Tuning a minibinder against a Synechocystis DUF4258 protein

The target was a DUF4258 domain-containing protein from an unclassified Synechocystis, possibly just one domain of it. Its site combined a strand surface (Q58, Y60, V65, F67, P95), a loop around T96 to N99, and a flank including I18 and L53.

Target sequence: MGKQSTLNQLIQQDANIIPSETITSFNSYKDDNHLQRRQQQRAINTAMIQVALTYGQQDYSHGSVRFTLTDRLLRQSPYAKMTDALRGLRVICQPTITNTQIVTAYWHHQTKQRAR

Starting binder, 76 residues: EIKKYILEAKTFLEADREAHKVAKEIRKIKGDNITAYFSVEFKGDETIYIWEIYFIDDPNNIFAIIYVTTKKLKNQ

Folding the sequences together gives this model.
């Protein structure tokens, strides 16, 4: 079974996952920037973003909320067997009272989480 | 006087949803020309999401604040 098919099945079974409809606006992150990351990165889809927004570690900086999928959080989630496919995904959001915009999504290196 | 809405939620996305519900009620009274400054405070095991509501054409006059608190689980 392919990794995307497995991810979709896990999401279908996850009562806690945010619905895909909650992701109402998403600025293009493909082909516009992050040239070196594009050469090294898997494509990021809505299902992966749903997992990051539901189970990611939260941080805040200058009006943005950041969600990062760490090995530890993935192992504690219904997506533990997808850890290799999901680790390091980071999603940055700027909520407004009108809508919440996902500004960018990319793969982040997480040495700090594994070392400690 | 600044009206304060104090709410609780389990996650950021639930907090955002609750804030949008409150904003919808405010729009019924004040009209659609409102927006907010957004900020976050981390206090111990709590996270407080803050929306300071103002009219778009009068950005220095905050007339309502929405606070939504979430609590992270403590590691053992």
């Amino acid at each position: 079974m392919g990794k995307q098919s497995t991810l979709n099945q896990l999401i279908q079974q996850d009562a806690n996952i945010i619905p895909s409809e909650t992701i109402t606006s998403f600025n293009s992150y493909k082909d516009d920037n992050h040239l070196q990351r594009r050469q090294q990165q898997r494509a990021i889809n809505t299902a992966m973003i749903q997992v990051a927004l539901t189970y990611g570690q939260q941080d805040y900086s200058h009006g943005s909320v950041r969600f990062t999928l760490t090995d530890r959080l993935l192992r504690q989630s219904p997506y533990a067997k997808m850890t290799d496919a999901l680790r390091g995904l980071r999603v940055i959001c700027q909520p407004t009272i009108t809508n919440t915009q996902i500004v960018t999504a990319y793969w982040h290196h997480q040495t700090k989480q594994r070392a400690r | 006087e600044i009206k304060k809405y104090i709410l609780e939620a389990k996650t950021f996305l639930e907090a955002d949803r609750e804030a949008h519900k409150v904003a919808k009620e405010i729009r019924k009274i004040k009209g659609d020309n409102i927006t907010a400054y957004f900020s976050v405070e981390f206090k111990g095991d709590e996270t407080i999401y803050i929306w300071e509501i103002y009219f778009i054409d009068d950005p220095n006059n905050i007339f309502a604040i929405i606070y939504v608190t979430t609590k992270k689980l403590k590691n053992q």

The binder's first helix set F12 against target V65, F67 and P95, and H20 against the loop, while its second strand lay along target Y60. All structures and outcomes here were computed, and none was measured. Each mutant was compared with the parent sequence, meaning the best design up to that point.

F12L, R27I and Y49E together were predicted to impair binding. The mutant could not be placed reliably on the target. Leucine removed the ring lying on target V65, F67 and P95, and glutamate replaced the tyrosine that hydrogen bonded to target Q58, so either could have contributed.

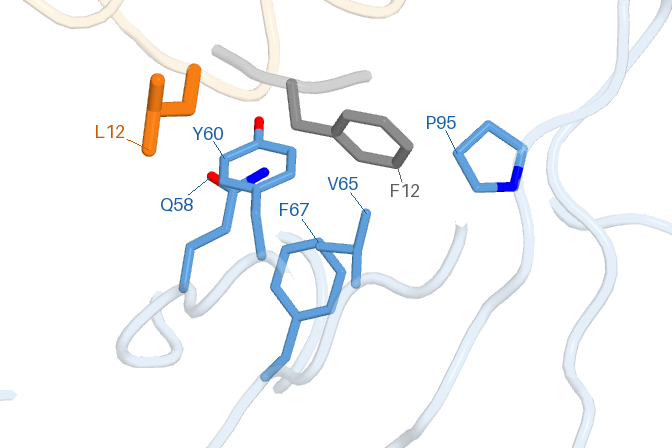
F12L beside target V65, F67 and P95, with the old side chain gray, the new one orange and target residues blue. In every panel, a dashed line is a polar contact in that particular model; the text goes by what most predictions agree on, which may be fewer bonds.

D16A, R17K and V40A were predicted to improve binding greatly, and this mutant became the parent sequence. Binder positions 16 and 17 had only grazed the target, and A40 kept valine's contact with target Y60. Binder F12 now reached target T100, S39 met Y60, and W51 hydrogen bonded to the P95 backbone, although some packing on L53 and I97 disappeared. Smaller side chains may have let the surfaces settle together, but no mutation was tested alone.

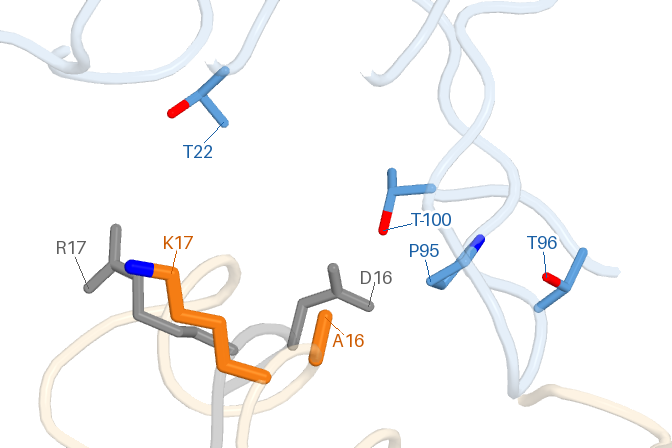
D16A and R17K near target T22, P95, T96 and T100.

With F12Y, A23Q and A40Y, predicted binding was badly impaired. No dependable complex emerged. All three added bulk at existing contacts, with the alanines having sat against target I97 and Y60, so crowding was a plausible cause.

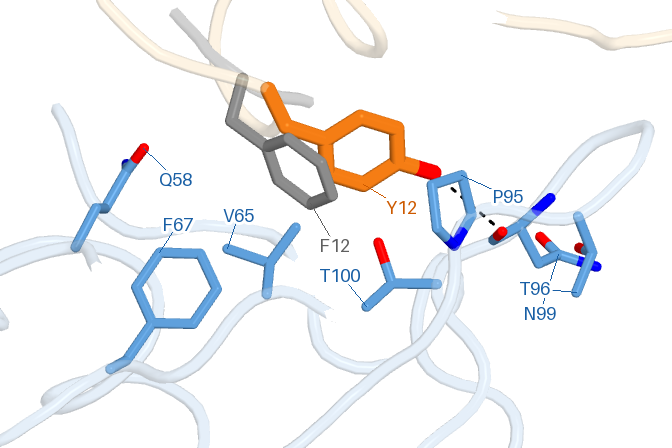
F12Y with target V65, F67, P95 and T100.

F12E, H20F and F42A were also predicted to impair binding severely. The binder's placement became uncertain. The mutations put a charge against a hydrophobic patch, removed histidine's hydrogen bond to the target T96 backbone, and took away the ring covering target Q58, D59 and Y60.

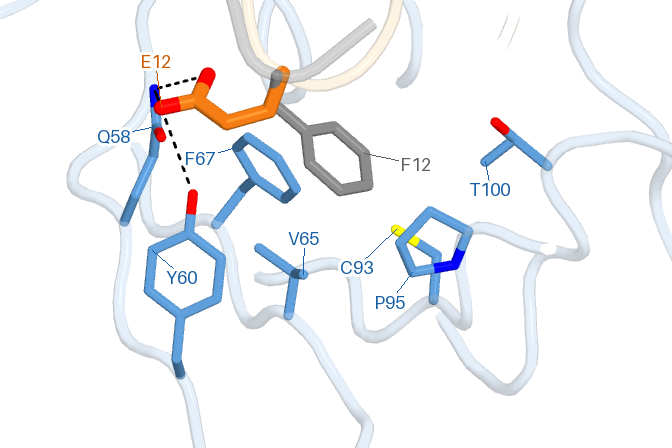
F12E with target V65, F67, C93 and P95.

For L13N, I34Y and T35N, the prediction was much weaker binding. There was no trustworthy structure to inspect. Binder L13 had packed on target I18 and F26, which a polar asparagine would probably cover poorly, while I34 had rested on target I97 and T35 had only brushed it.

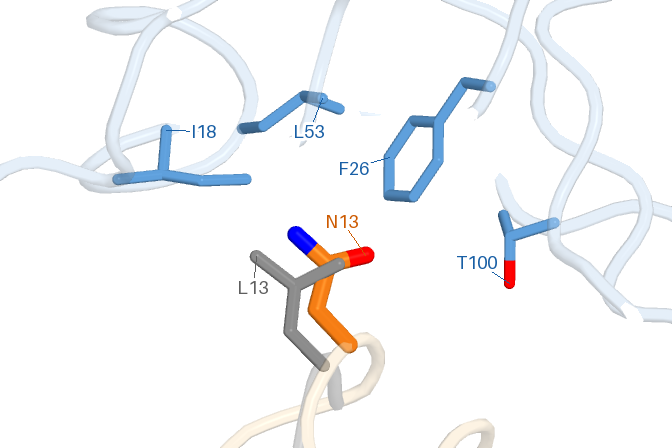
L13N, laid onto the earlier design's pose, near target I18, F26 and L53.

H20Y, K21E and I34L were predicted to improve binding, and all were carried forward. Y20 kept histidine's packing on target I97, T98 and N99, and traded the T96 backbone hydrogen bond for bonds to the N99 and T100 backbone and to T100 itself. A longer ring with a polar tip seemed suited to this loop. Binder E21 made no lasting contact and L34 eased off target I97, while Y37 gained a hydrogen bond to target Y60. Y20 was the likeliest contributor, though this mutant did not isolate it.

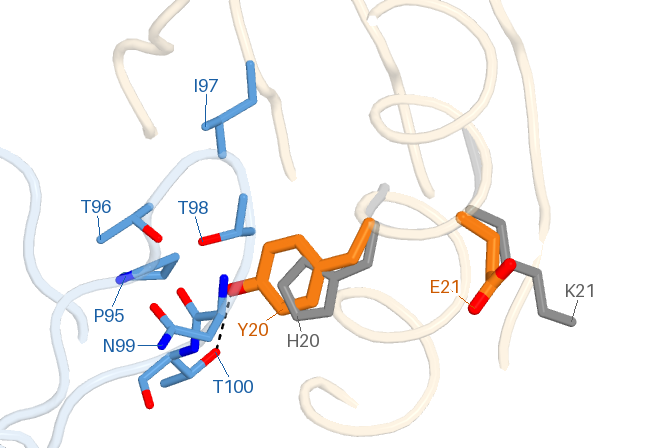
H20Y and K21E with the target stretch from P95 to T100.

Combining R27M, F38L and S39T was predicted to impair binding heavily. The model found no convincing arrangement. Binder F38 had packed on target Y60 and P95 and made a backbone hydrogen bond to Y60, which S39 also touched. A smaller residue at 38 or a branched one at 39 may have upset that strand contact.

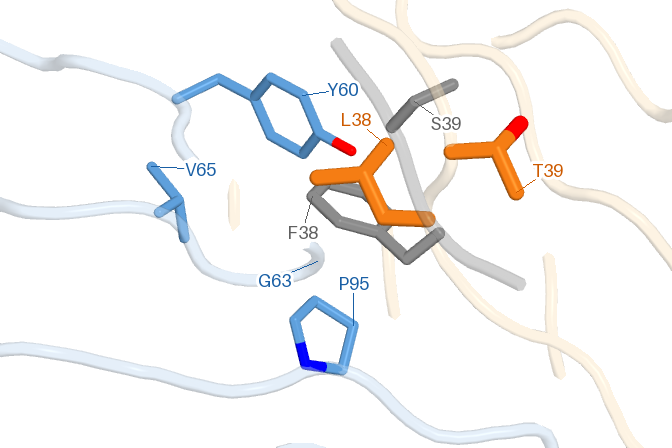
F38L and S39T, laid onto the earlier design's pose, near target Y60, V65 and P95.

T11V alone caused a large predicted impairment of binding. The complex became unreliable even though binder T11 had no steady target contact, so the contacts did not explain it. Threonine just before a helix often caps it through its hydroxyl, and valine might have unsettled the turn carrying F12.

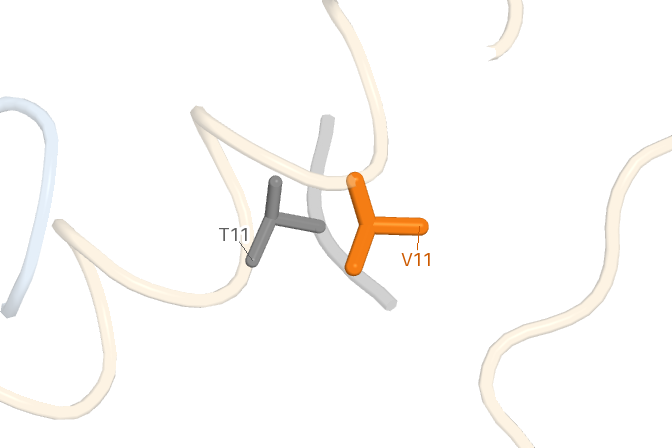
T11V laid onto the earlier design's pose, with no target residue close enough to draw.

The mutant carrying F12I, R27Y and K72F was predicted to bind far less well. Its position on the target was unresolved. Binder R27 had only skimmed target I97 and T98, and K72 had no steady contact, making the loss of the F12 ring the natural suspect, though an unproven one.

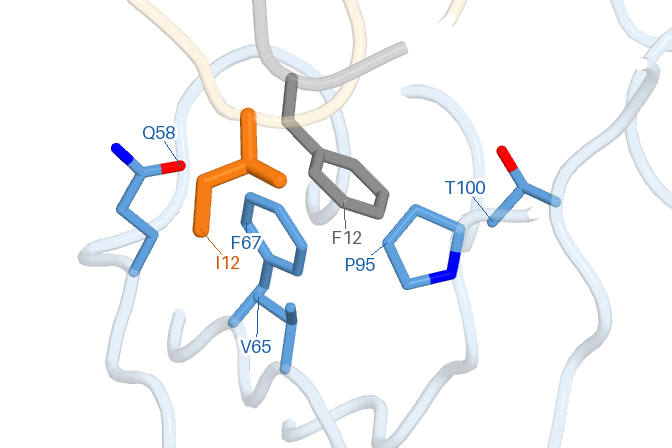
F12I with target V65, F67, P95 and T100.

E1M was predicted to improve binding substantially, and it joined the parent sequence. Neither residue at this terminal position held onto the target. Elsewhere, binder T11 gained packing on target T54, F12 on C93 and E14 on I18, while L13 left F26. The effect was presumably indirect, and the contacts did not reveal how it arose.

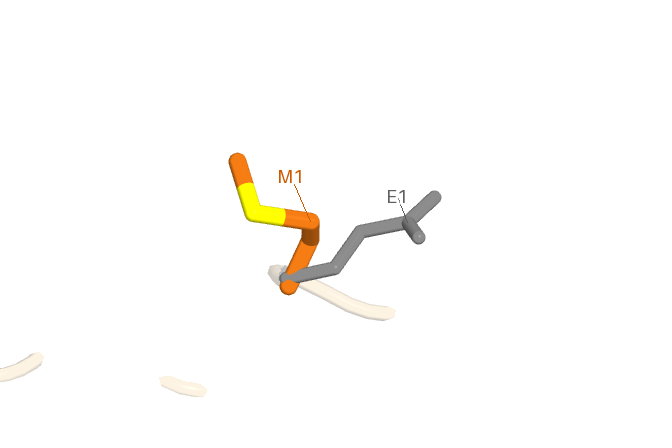
E1M, with the old binder laid onto the new pose and no target residue close enough to draw.

R27Q, Y37F and A40G were predicted to impair binding sharply. No credible complex remained. Phenylalanine lacked the hydroxyl available to bond with target Y60, and glycine both removed the methyl resting on Y60 and probably loosened the binder's strand.

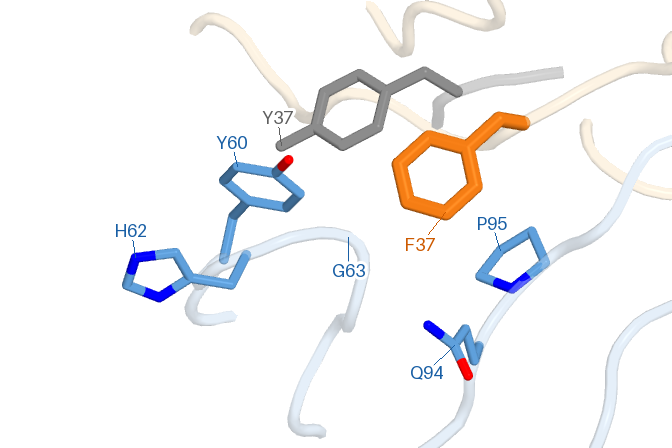
Y37F, laid onto the earlier design's pose, near target Y60, H62 and G63.

On its own, Y20L was predicted to impair binding greatly. Leucine still touched target T98 and N99, but lost T22, I97 and all of tyrosine's hydrogen bonds. The binder also lost its T11, E14 and Y37 contacts, and new ones from R27 and W51 did not compensate. Hydrophobic bulk alone appeared insufficient for this loop.

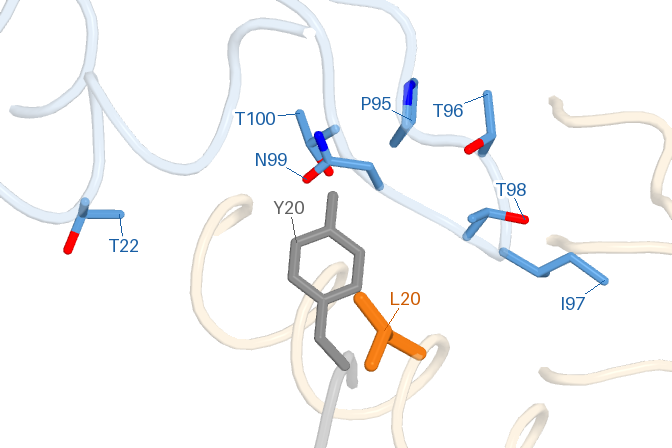
Y20L with target T22 and I97 to T100.

The single mutation F12Y strongly impaired predicted binding. Tyrosine kept target F67, P95 and T100, picked up V65 and even hydrogen bonded to T100, but it lost C93. Binder T11, E14 and Y37 again came away. The pocket probably could not take a hydroxyl without shifting the binder, a cost the extra hydrogen bond did not repay.

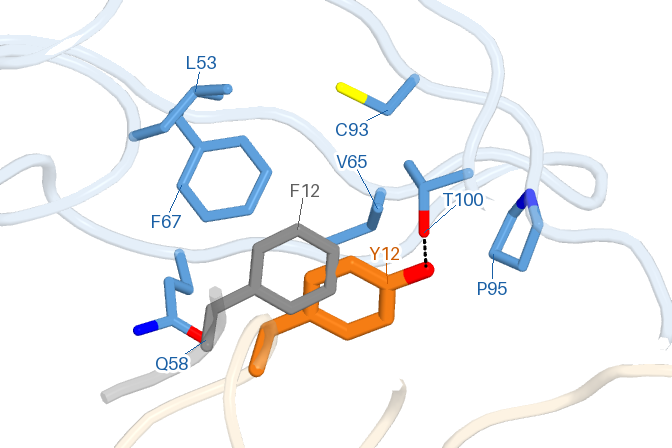
F12Y with target V65, F67, C93, P95 and T100.

Y20Q was predicted to impair binding, though less than leucine had. Glutamine packed on target I97, T98 and N99 and hydrogen bonded to T100 and the T96 and N99 backbone. It missed T22 and the T100 backbone, and the binder's T11, E14 and Y37 contacts were lost here too. The comparison suggested that hydrogen bonding supplied part of tyrosine's value, and the ring's size and reach the rest.

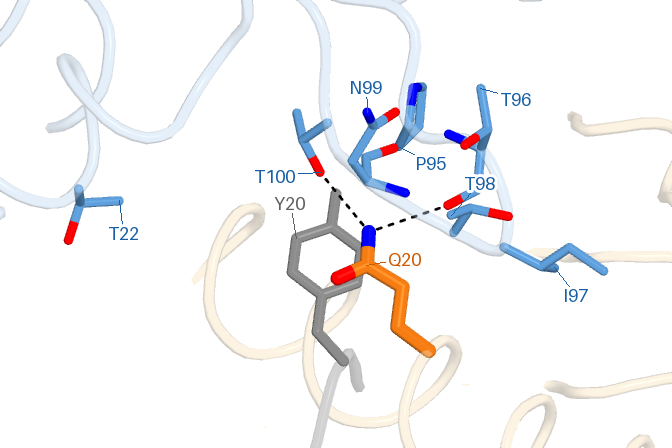
Y20Q with target T22 and T96 to T100.

Taken together, F12Y, L34A and I53M were expected to impair binding severely. The mutant had no well-defined placement. F12Y had already been costly alone, so little could be concluded about binder positions 34 and 53, both beside target I97.

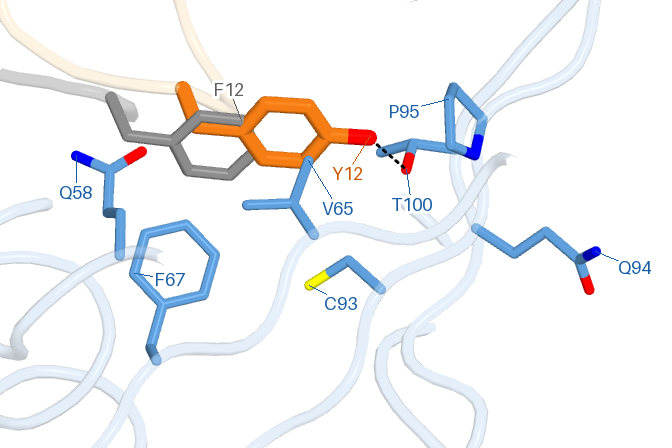
F12Y near target F67, C93, P95 and T100.

F12L, A36E and F42Y gave a steep predicted drop in binding. The complex was again uncertain. Besides removing the F12 ring, the mutations placed a charge where alanine had met hydrophobic target I97, and added a hydroxyl to the ring on target Q58, D59 and Y60.

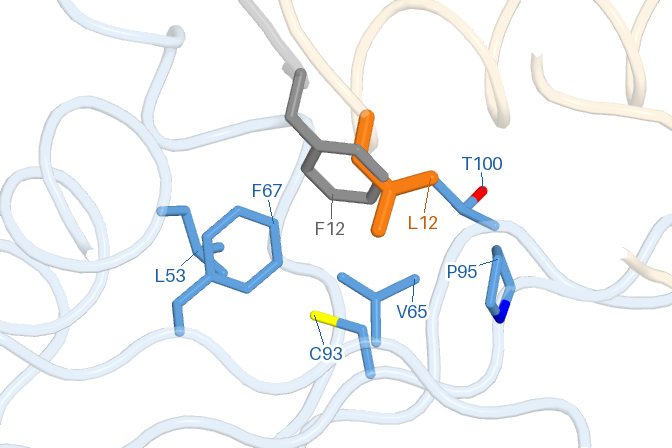
F12L near target F67, C93, P95 and T100.

E14D, R27M and A36N were predicted to impair binding by a wide margin. No reliable structure resulted. Aspartate shortened the side chain reaching target I18, and asparagine brought a larger, polar group up to target I97. Either might have been responsible, and R27M could not be excluded.

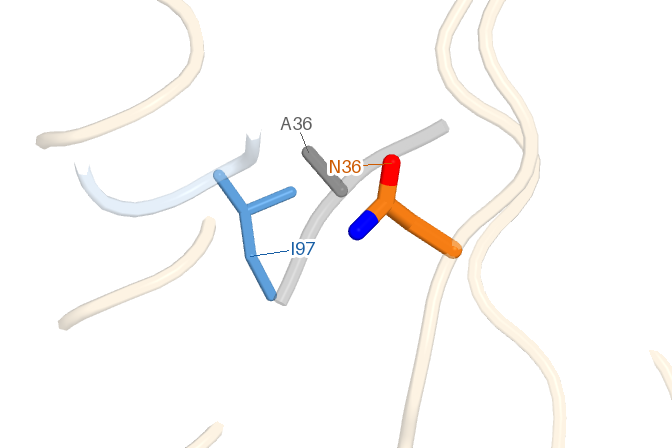
A36N beside target I97.

With F12W, K17Q and L73T, binding was predicted to be much impaired. Tryptophan stayed on target F67, P95 and T100 but, like tyrosine, exchanged C93 for V65. Binder Q17 no longer brushed target I18, and T73 gave up leucine's packing on target N16 and Y55. Contacts with target T54, L53 and I18 also vanished from binder T11, L13 and E14. An oversized ring, the lost leucine or both may have released this flank.

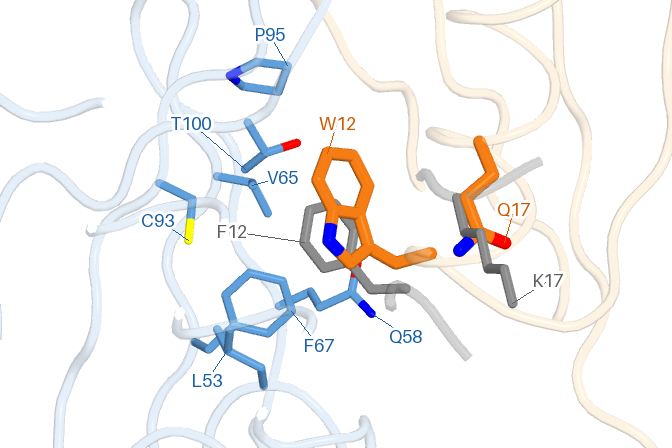
F12W and K17Q, with target L53, V65, F67, C93 and P95.

S39V by itself was predicted to impair binding drastically. The binder no longer docked convincingly. Serine had packed on target Y60, and branched valine may have been too wide there. That would also fit the earlier mutant containing S39T, which kept a hydroxyl but added a branch.

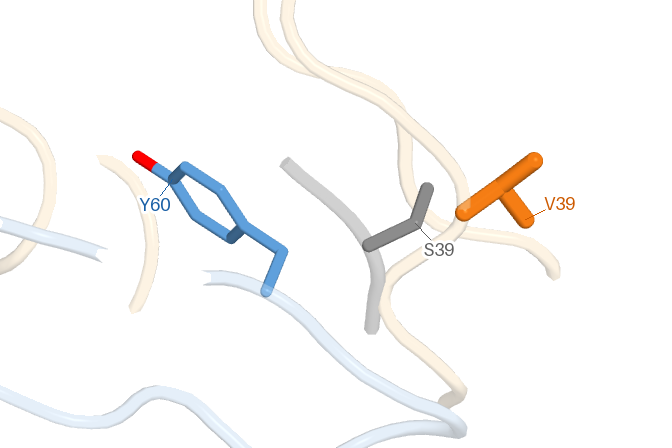
S39V beside target Y60.

The best design overall was the E1M mutant, which also carried D16A, R17K, H20Y, K21E, I34L and V40A. It was predicted to bind far better than the start, with a confidently modelled interface.

Final sequence: MIKKYILEAKTFLEAAKEAYEVAKEIRKIKGDNLTAYFSAEFKGDETIYIWEIYFIDDPNNIFAIIYVTTKKLKNQ

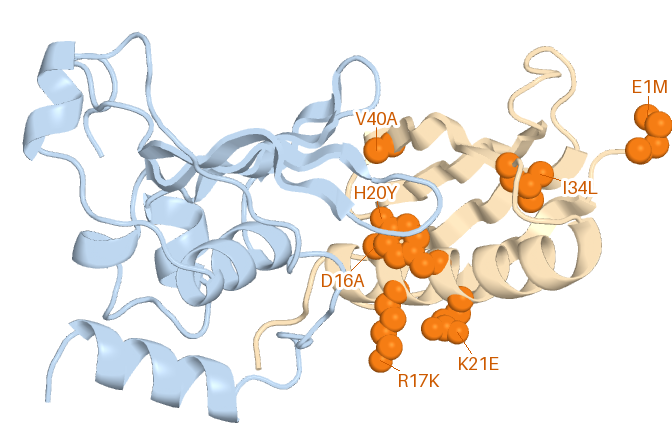
The whole final complex, with the target pale blue, the binder pale orange and side chains that differ from the start as orange spheres.

For this target, the predictions favored phenylalanine at binder position 12, against target F67, C93, P95 and T100. Tyrosine was worse alone, and every combination that replaced the phenylalanine also lost ground. At binder position 20 they favored tyrosine, which both packed on the target's I97 to T100 loop and hydrogen bonded to it. Glutamine was a partial substitute and leucine a poor one.

Along target Q58 to Y60, the favored binder offered Y37 and Y49 for hydrogen bonds, the rings of F38 and F42, and small S39 and A40. Around target P95 to I97 it used W51, I53, A23 and A36, with L13, E14 and L73 holding the flank. Most of those preferences rested on contacts and combined mutations, so they were less certain. The predictions argued against branching at binder position 39 and, more tentatively, against bulk or polarity at the small contact sites. They also favored keeping T11 and M1, whose effects direct contacts did not explain.